Sequence changes in a minibinder against a Chloroflexota FHA domain-containing protein

A loop methionine, lying just ahead of a β-strand, was the landmark of this site on the FHA domain-containing protein from Chloroflexota. The binder was a helical miniprotein of 81 residues. All structures and outcomes described here were predicted by computation, and none was measured in an assay.

Target sequence: MPGSFQLSVQRGQMVGECFEIEQATVIIGRDPACDFVVDDPLVSRRHAQVTKANDTFTIQDLGSTNRTFVNGVQVMTPVVLKQGDVINLGKNVTLCFEPTDGANITLLAIDKARKAAHVAEITNDAYFQDLQKMAKQIRRGKGSS

Starting binder: SEEMRELLRRFVPLIVRYLAGRRVSLESMREMLRVLKRSPRAKVELYRMLVRVYGSVLSEVEVGRVLSEVMRDFRRALRAQ

In silico complex, binder last:
């Protein structure tokens, strides 16, 4: 039985990002002071709030400009979230409410990343040598328009 | 800003070293988490850098998962102190 839940970004600036809900209240919004910060121009500074009480999670809209939707239905009053619920914050951001432990893609992604990093350390792989070159050359993306 | 990008360039090798099983100092963990919490744009930029670096191995979704997991690991390591 899953004991913890997370919000995962299905659409937005950081697809795949996850925020584990470990506290009673999670403020979601564009403002850096929010708990889960979503950097999108159509997301309000303080857009929505998820409240955890025991094993129940509830979402409410905090007076956002572009509104909050759960499974396509506008959140007018607090709504209890269920596993797999799709949350929209305006038009550009889509989150999924899901168990932390049930994300097979996370386990696979971590395993793949660890293997790739480990192989580079052992084999001096050109891919990971380029890692440092790309990190040093990040300015190229700005200067090459 | 260029100062922010330069700072983030130091976090990419930090993450790669961590994933390779190499030792990473608690000070480095703390610095990364502090910067990313204070600046949502910095986190988006770091994500984009990692997508470019890992693009032959991981999808964009997988990069987002990895970054989130590393940040969670760092937070847990700092709390254990």
């Amino acid at each position: 039985m899953p004991g913890s839940f997370q919000l995962s970004v299905q659409r937005g600036q950081m697809v795949g990002e996850c925020f584990e809900i470990e506290q009673a209240t999670v403020i979601i919004g564009r403002d850096p002071a929010c708990d889960f910060v979503v950097d999108d121009p159509l997301v309000s500074r303080r857009h929505a709030q998820v409240t955890k009480a025991n094993d129940t999670f509830t979402i409410q809209d905090l007076g956002s400009t572009n509104r909050t939707f759960v499974n396509g239905v506008q959140v007018m009053t607090p709504v209890v979230l269920k596993q797999g619920d799709v949350i929209n914050l305006g038009k550009n951001v889509t989150l999924c409410f899901e168990p932390t432990d049930g994300a097979n893609i996370t386990l696979l992604a971590i395993d793949k990343a660890r293997k790739a990093a480990h192989v580079a350390e052992i084999t001096n792989d050109a891919y990971f040598q380029d890692l440092q070159k790309m990190a040093k050359q990040i300015r190229r993306g700005k200067g090459s328009s | 800003s260029e100062e922010m990008r330069e700072l983030l360039r130091r976090f990419v090798p930090l993450i790669v070293r961590y994933l390779a099983g190499r030792r990473v100092s608690l000070e480095s963990m703390r610095e990364m988490l502090r910067v990313l919490k204070r600046s949502p744009r910095a986190k988006v930029e770091l994500y984009r850098m990692l997508v470019r670096v890992y693009g032959s191995v991981l999808s964009e979704v997988e990069v987002g998962r990895v970054l989130s997991e590393v940040m969670r690991d760092f937070r847990r390591a700092l709390r254990a102190q």

In the starting model, the binder's third helix lay over that methionine, target M14, and its neighbor Q13. The fourth helix ran between the target strand at G16 to E20 and the helical face at T106 to A113, while the first reached target A117, F128 and L131. A script chose each round's replacements and made them in the running best, at first the starting binder.

Round 1. R38P/S68E/R72A was strongly disfavored by the calculation, which could not place the variant reliably. In the fourth helix, S68 had hydrogen-bonded to the backbone of target C18 and R72 had paired with target E20. Losing that cation and adding an acid beside an acidic strand probably hurt, though proline could also have disturbed the second helix, where R38 had only grazed target P32.

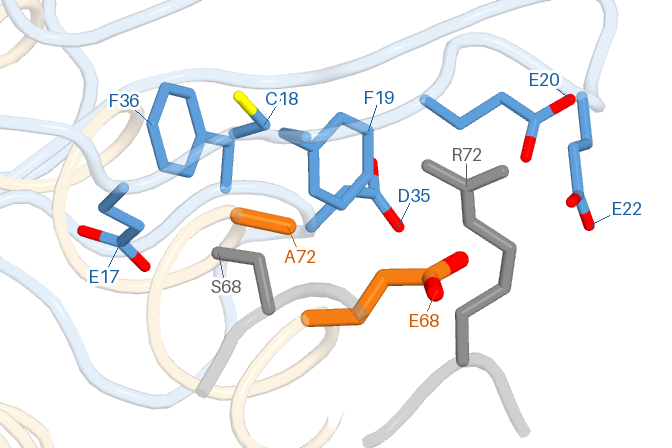
S68E/R72A laid onto the earlier design's pose near target E17, C18 and E20, with old side chains gray, new ones orange and target residues blue. Each close-up shows one of several predicted models, with close polar atoms joined by dashes; a bond that most other predictions lack is treated as absent in the text.

Round 2. E60K was favored and became the running best. Either side chain at this fourth-helix position only brushed target V15. Elsewhere, binder K37 gained hydrogen bonds to the backbone of target P32 and C34, while binder V61 left target V15. The charge reversal may have suited the acidic surroundings, but no direct contact explained the gain.

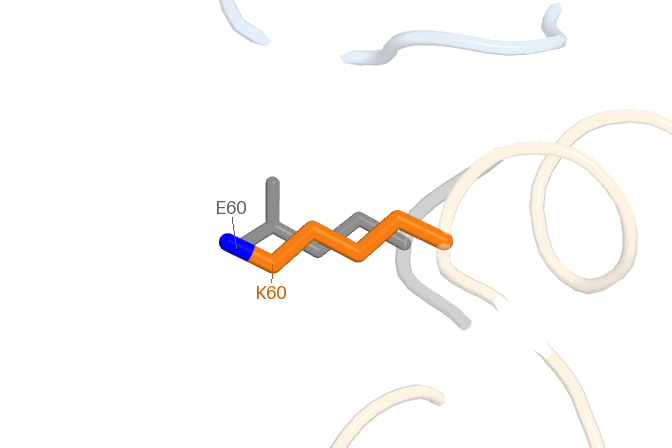
E60K, with no target residue close enough to be drawn.

Round 3. The calculation favored P13R/V16S/M71K, and all three were carried forward. In the first helix, P13 had rested on target F128, whereas arginine just reached target Q132. Serine took up contact with F128, where V16 had lately only skimmed target A117. In the fourth helix, K71 came lightly against target E17, where methionine had no steady partner, and binder K43 gained a hydrogen bond to the backbone of target V37. Removing a proline may have steadied the first helix, but no replacement was tested alone.

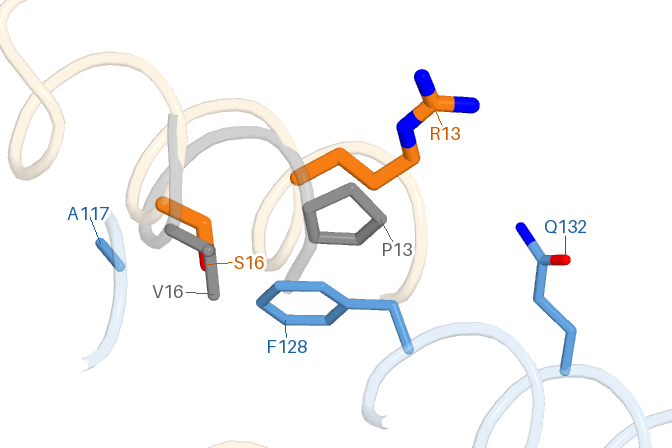
V16S and P13R with target A117, F128 and Q132.

Round 4. R5M/K43E/K60F was heavily disfavored, with no dependable model of the complex. K43, in the third helix, had lain against target M14, paired with target E17 and bonded to the backbone of target V37. Glutamate would face a like charge and could not donate that bond, making it the likeliest culprit. R5 had no steady contact to lose, and K60 very little.

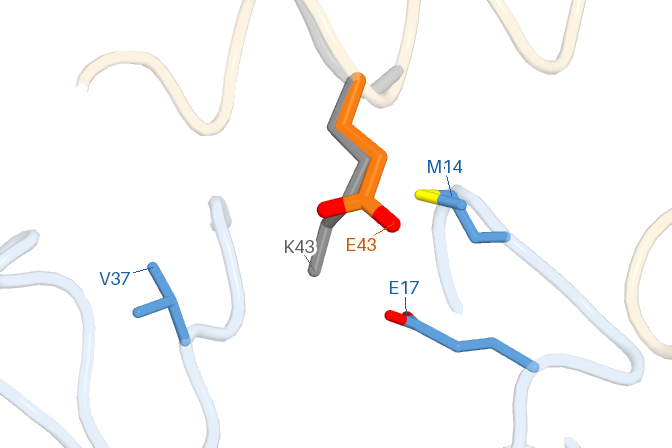
K43E laid onto the earlier design's pose, with target M14, E17 and V37.

Round 5. R17K left the calculation essentially indifferent and was not kept. Neither cation held a steady contact from this first-helix position. Binder Y54 picked up target A117 and binder R76 paired with target E20, to no evident benefit.

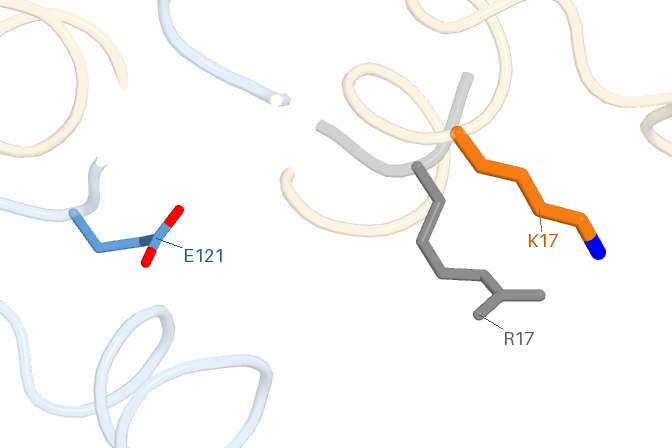
R17K with target E121.

Round 6. E2G/K43R/R65V was disfavored by a wide margin. R43 reproduced the lysine's contacts, and E2 had only grazed the target's tail. In the fourth helix, V65 kept the main-chain hydrogen bond to target G16 but lost the arginine's additional bond there and its salt bridge to target E98. That lost polar reach seemed the likeliest cause. Binder R48 also released target Q13, and a new pairing of binder K71 with target E17 did not compensate.

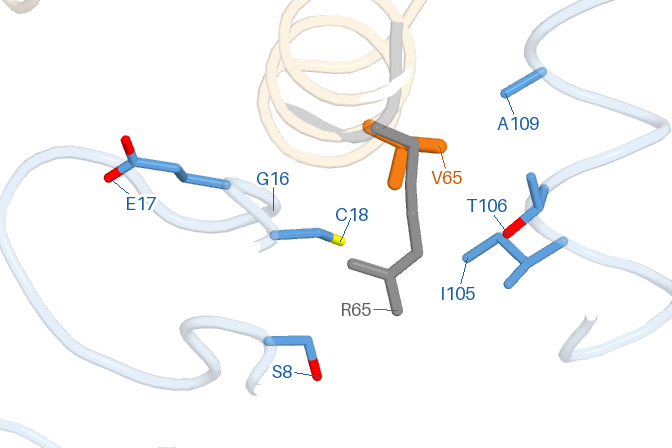
R65V with target G16, C18, T106 and A109.

Round 7. The calculation strongly disfavored V12I/K37W/L58Y. In the loop before the fourth helix, leucine had lain against target K112, but tyrosine met target I110 and the binder shifted. W37 lost the lysine's bonds to the backbone of target P32 and C34, and binder A20, E62 and R65 each lost a contact. Position 12 had no steady partner either way, so the bulky aromatics were the more plausible cause.

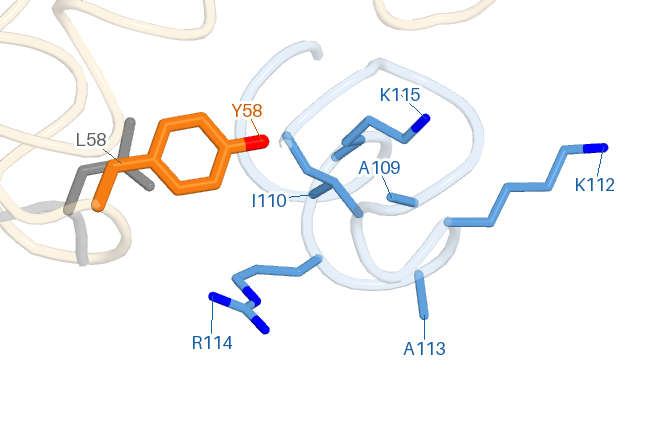
L58Y with target I110, K112 and A113.

Round 8. E2S/E3Q/L58P was also sharply disfavored, and its placement on the target was uncertain. The two glutamates had contributed little or no contact. Proline would restrict the loop and remove the leucine that met target K112. Together with the tyrosine variant, this suggested a need for leucine's shape, although neither was tested alone.

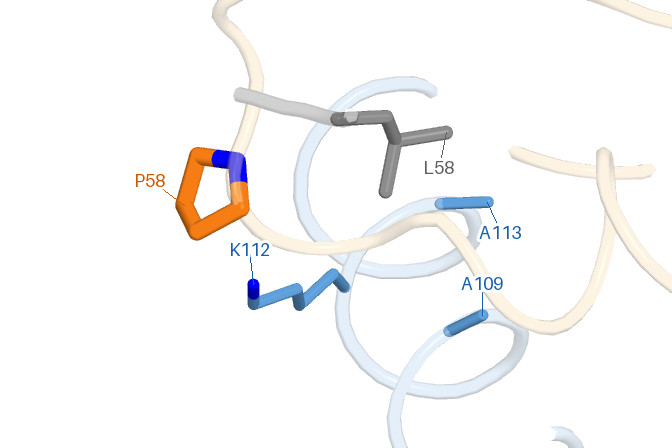
L58P laid onto the earlier design's pose, with target A109, K112 and A113.

Round 9. E6S was neither favored nor disfavored, and the running best stood. This first-helix position made no steady target contact with either residue, which fitted its tolerance of a smaller, uncharged side chain.

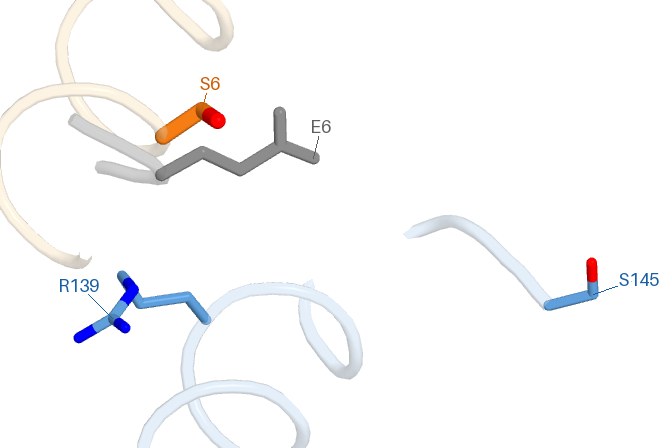
E6S with target R139 and S145.

Round 10. R41K made no appreciable difference to the calculation and was set aside. Lysine preserved the arginine's salt bridge from the third helix to target D39, as one cation standing in for another often does.

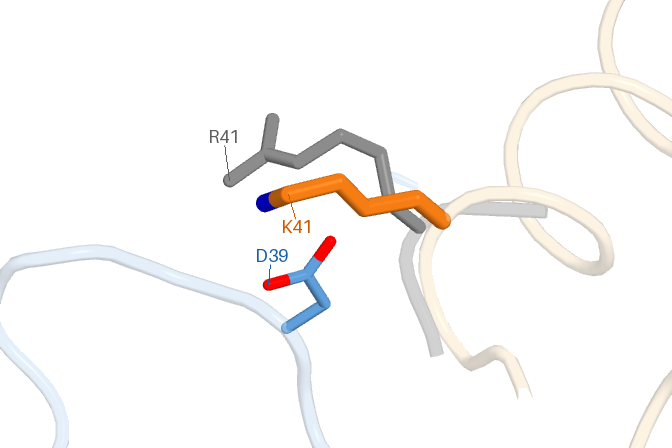
R41K with target D39.

Round 11. R41A/V44M/K60Q came out strongly disfavored. Alanine gave up the salt bridge to target D39, M44 covered target Q13 and M14 as valine had, and Q60 still only brushed target V15. Binder K37, K43 and R48 lost hydrogen bonds to target P32, V37 and Q13, respectively. The longer methionine may have unsettled the third helix's fit, though two positive charges disappeared at the same time.

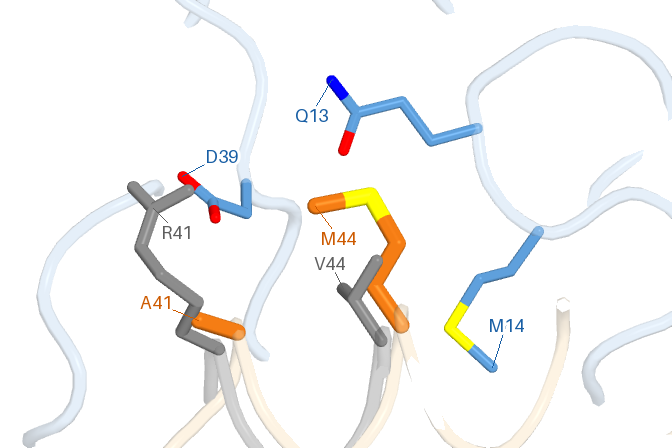
V44M and R41A with target Q13, M14 and D39.

Round 12. Y54R was disfavored by the calculation. The tyrosine, in the third helix, had rested on target A116, whereas arginine made only glancing contact with target A116, A117 and F128. A flat ring presumably covered this nonpolar patch better than a flexible, charged chain. A new salt bridge from binder R76 to target E22 did not offset the loss.

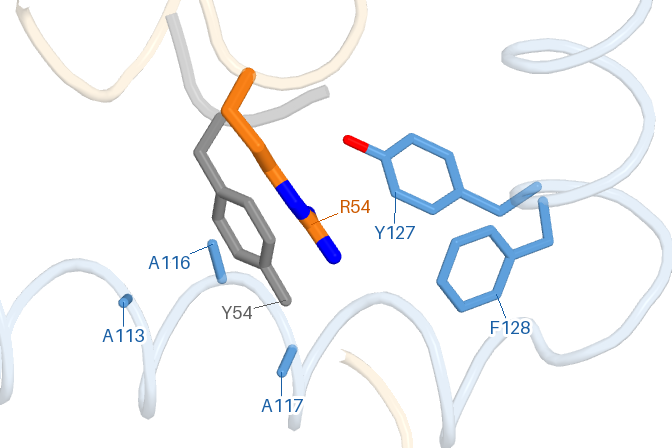
Y54R with target A116, A117 and F128.

Round 13. Y47Q/V66Y/R72K was disfavored, and by a large amount. Q47 retained the tyrosine's contacts with target M14 and V15, and K72 still paired with target E20. V66 had nestled among target A109, I110 and A113, but tyrosine lost I110 and hydrogen-bonded to the A109 backbone instead. Binder A20, R48 and E62 lost contacts too, suggesting that the ring was too large for this shallow seat.

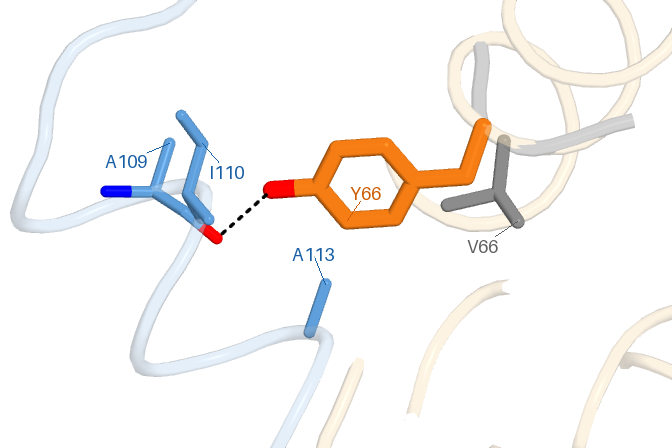
V66Y with target A109, I110 and A113.

Round 14. The calculation disfavored R13L/R41G/K60I. L13 traded a slight contact with target Q132 for one with target F128, G41 lost the salt bridge to target D39, and I60 remained marginal beside target V15. The contacts explained little, but glycine tends to weaken a helix, and the variant shed three positive charges.

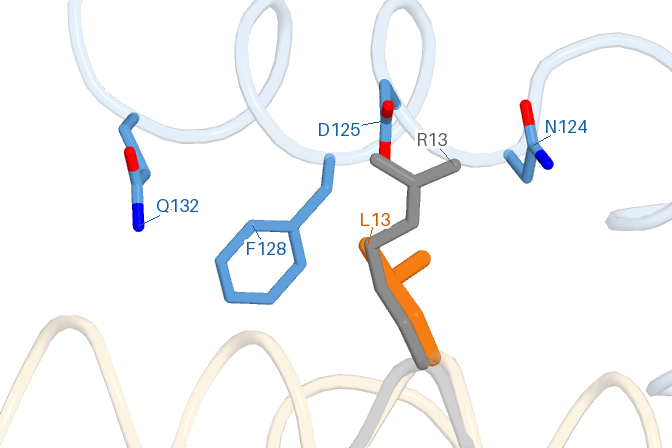
R13L with target D125, F128 and Q132.

Round 15. Y47W/V53I/E69I was strongly disfavored. In the third helix, tryptophan stayed on target M14 but lost the hydrogen bond to the backbone of target V15, and I53 lost valine's contact with target L131. I69 met target T106 and I110 as glutamate had. Neighboring binder K43, V44 and R48 each lost a contact, perhaps because the larger ring crowded the methionine's loop.

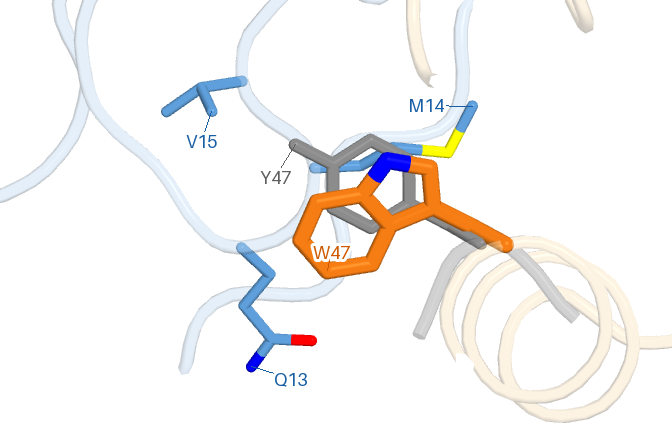
Y47W with target Q13, M14 and V15.

Round 16. R22E/R41K/E69H was favored by the calculation and became the running best. In the loop after the first helix, E22 exchanged a salt bridge with target E121 for a close like charge. K41 only grazed target D39, H69 kept target I110 but left T106, and binder R9 gained target F128. These contacts did not explain the improvement. R41K alone had been neutral, which pointed toward the other two replacements without separating them.

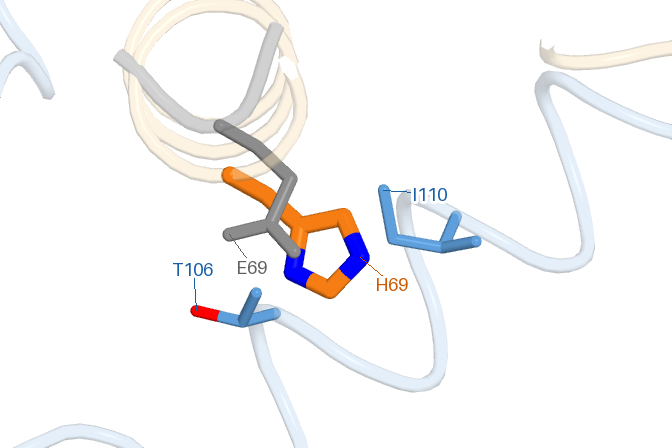
E69H with target T106 and I110.

The best design overall carried P13R/V16S/R22E/R41K/E60K/E69H/M71K. The calculation favored it greatly over the start and modelled its interface with confidence.

Final binder: SEEMRELLRRFVRLISRYLAGERVSLESMREMLRVLKRSPKAKVELYRMLVRVYGSVLSKVEVGRVLSHVKRDFRRALRAQ

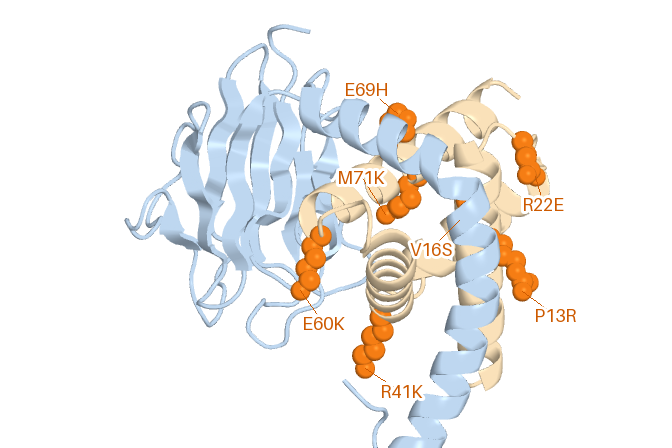
The final complex, with the target pale blue, the binder pale orange and side chains that differ from the start as orange spheres.

For this target, the predictions favored a close-fitting third helix around target M14, with a cation at binder position 43, compact V44, Y47 bonding to the target backbone, and R48 reaching target Q13. That last bond vanished in several of the poorest variants. Along the acidic strands they favored R65 toward target E98, small polar S68 at target C18, and a cation at position 72 toward target E20. The target's helical face suited aromatic Y54, leucine at 58 and a small hydrophobe at 66. Lysine at 60 was the only replacement favored in isolation, while positions 6 and 17 tolerated the changes tried.

The predictions argued against acids facing target E17 and E20, extra bulk at binder positions 44, 47, 58 and 66, proline at 58, and arginine at 54. Except for the last, those warnings came from combined replacements and remain inferences. Peripheral salt bridges were a poor guide to predicted binding: those gained by binder R76 never accompanied an improvement, and the best design did without those to target D39 and E121.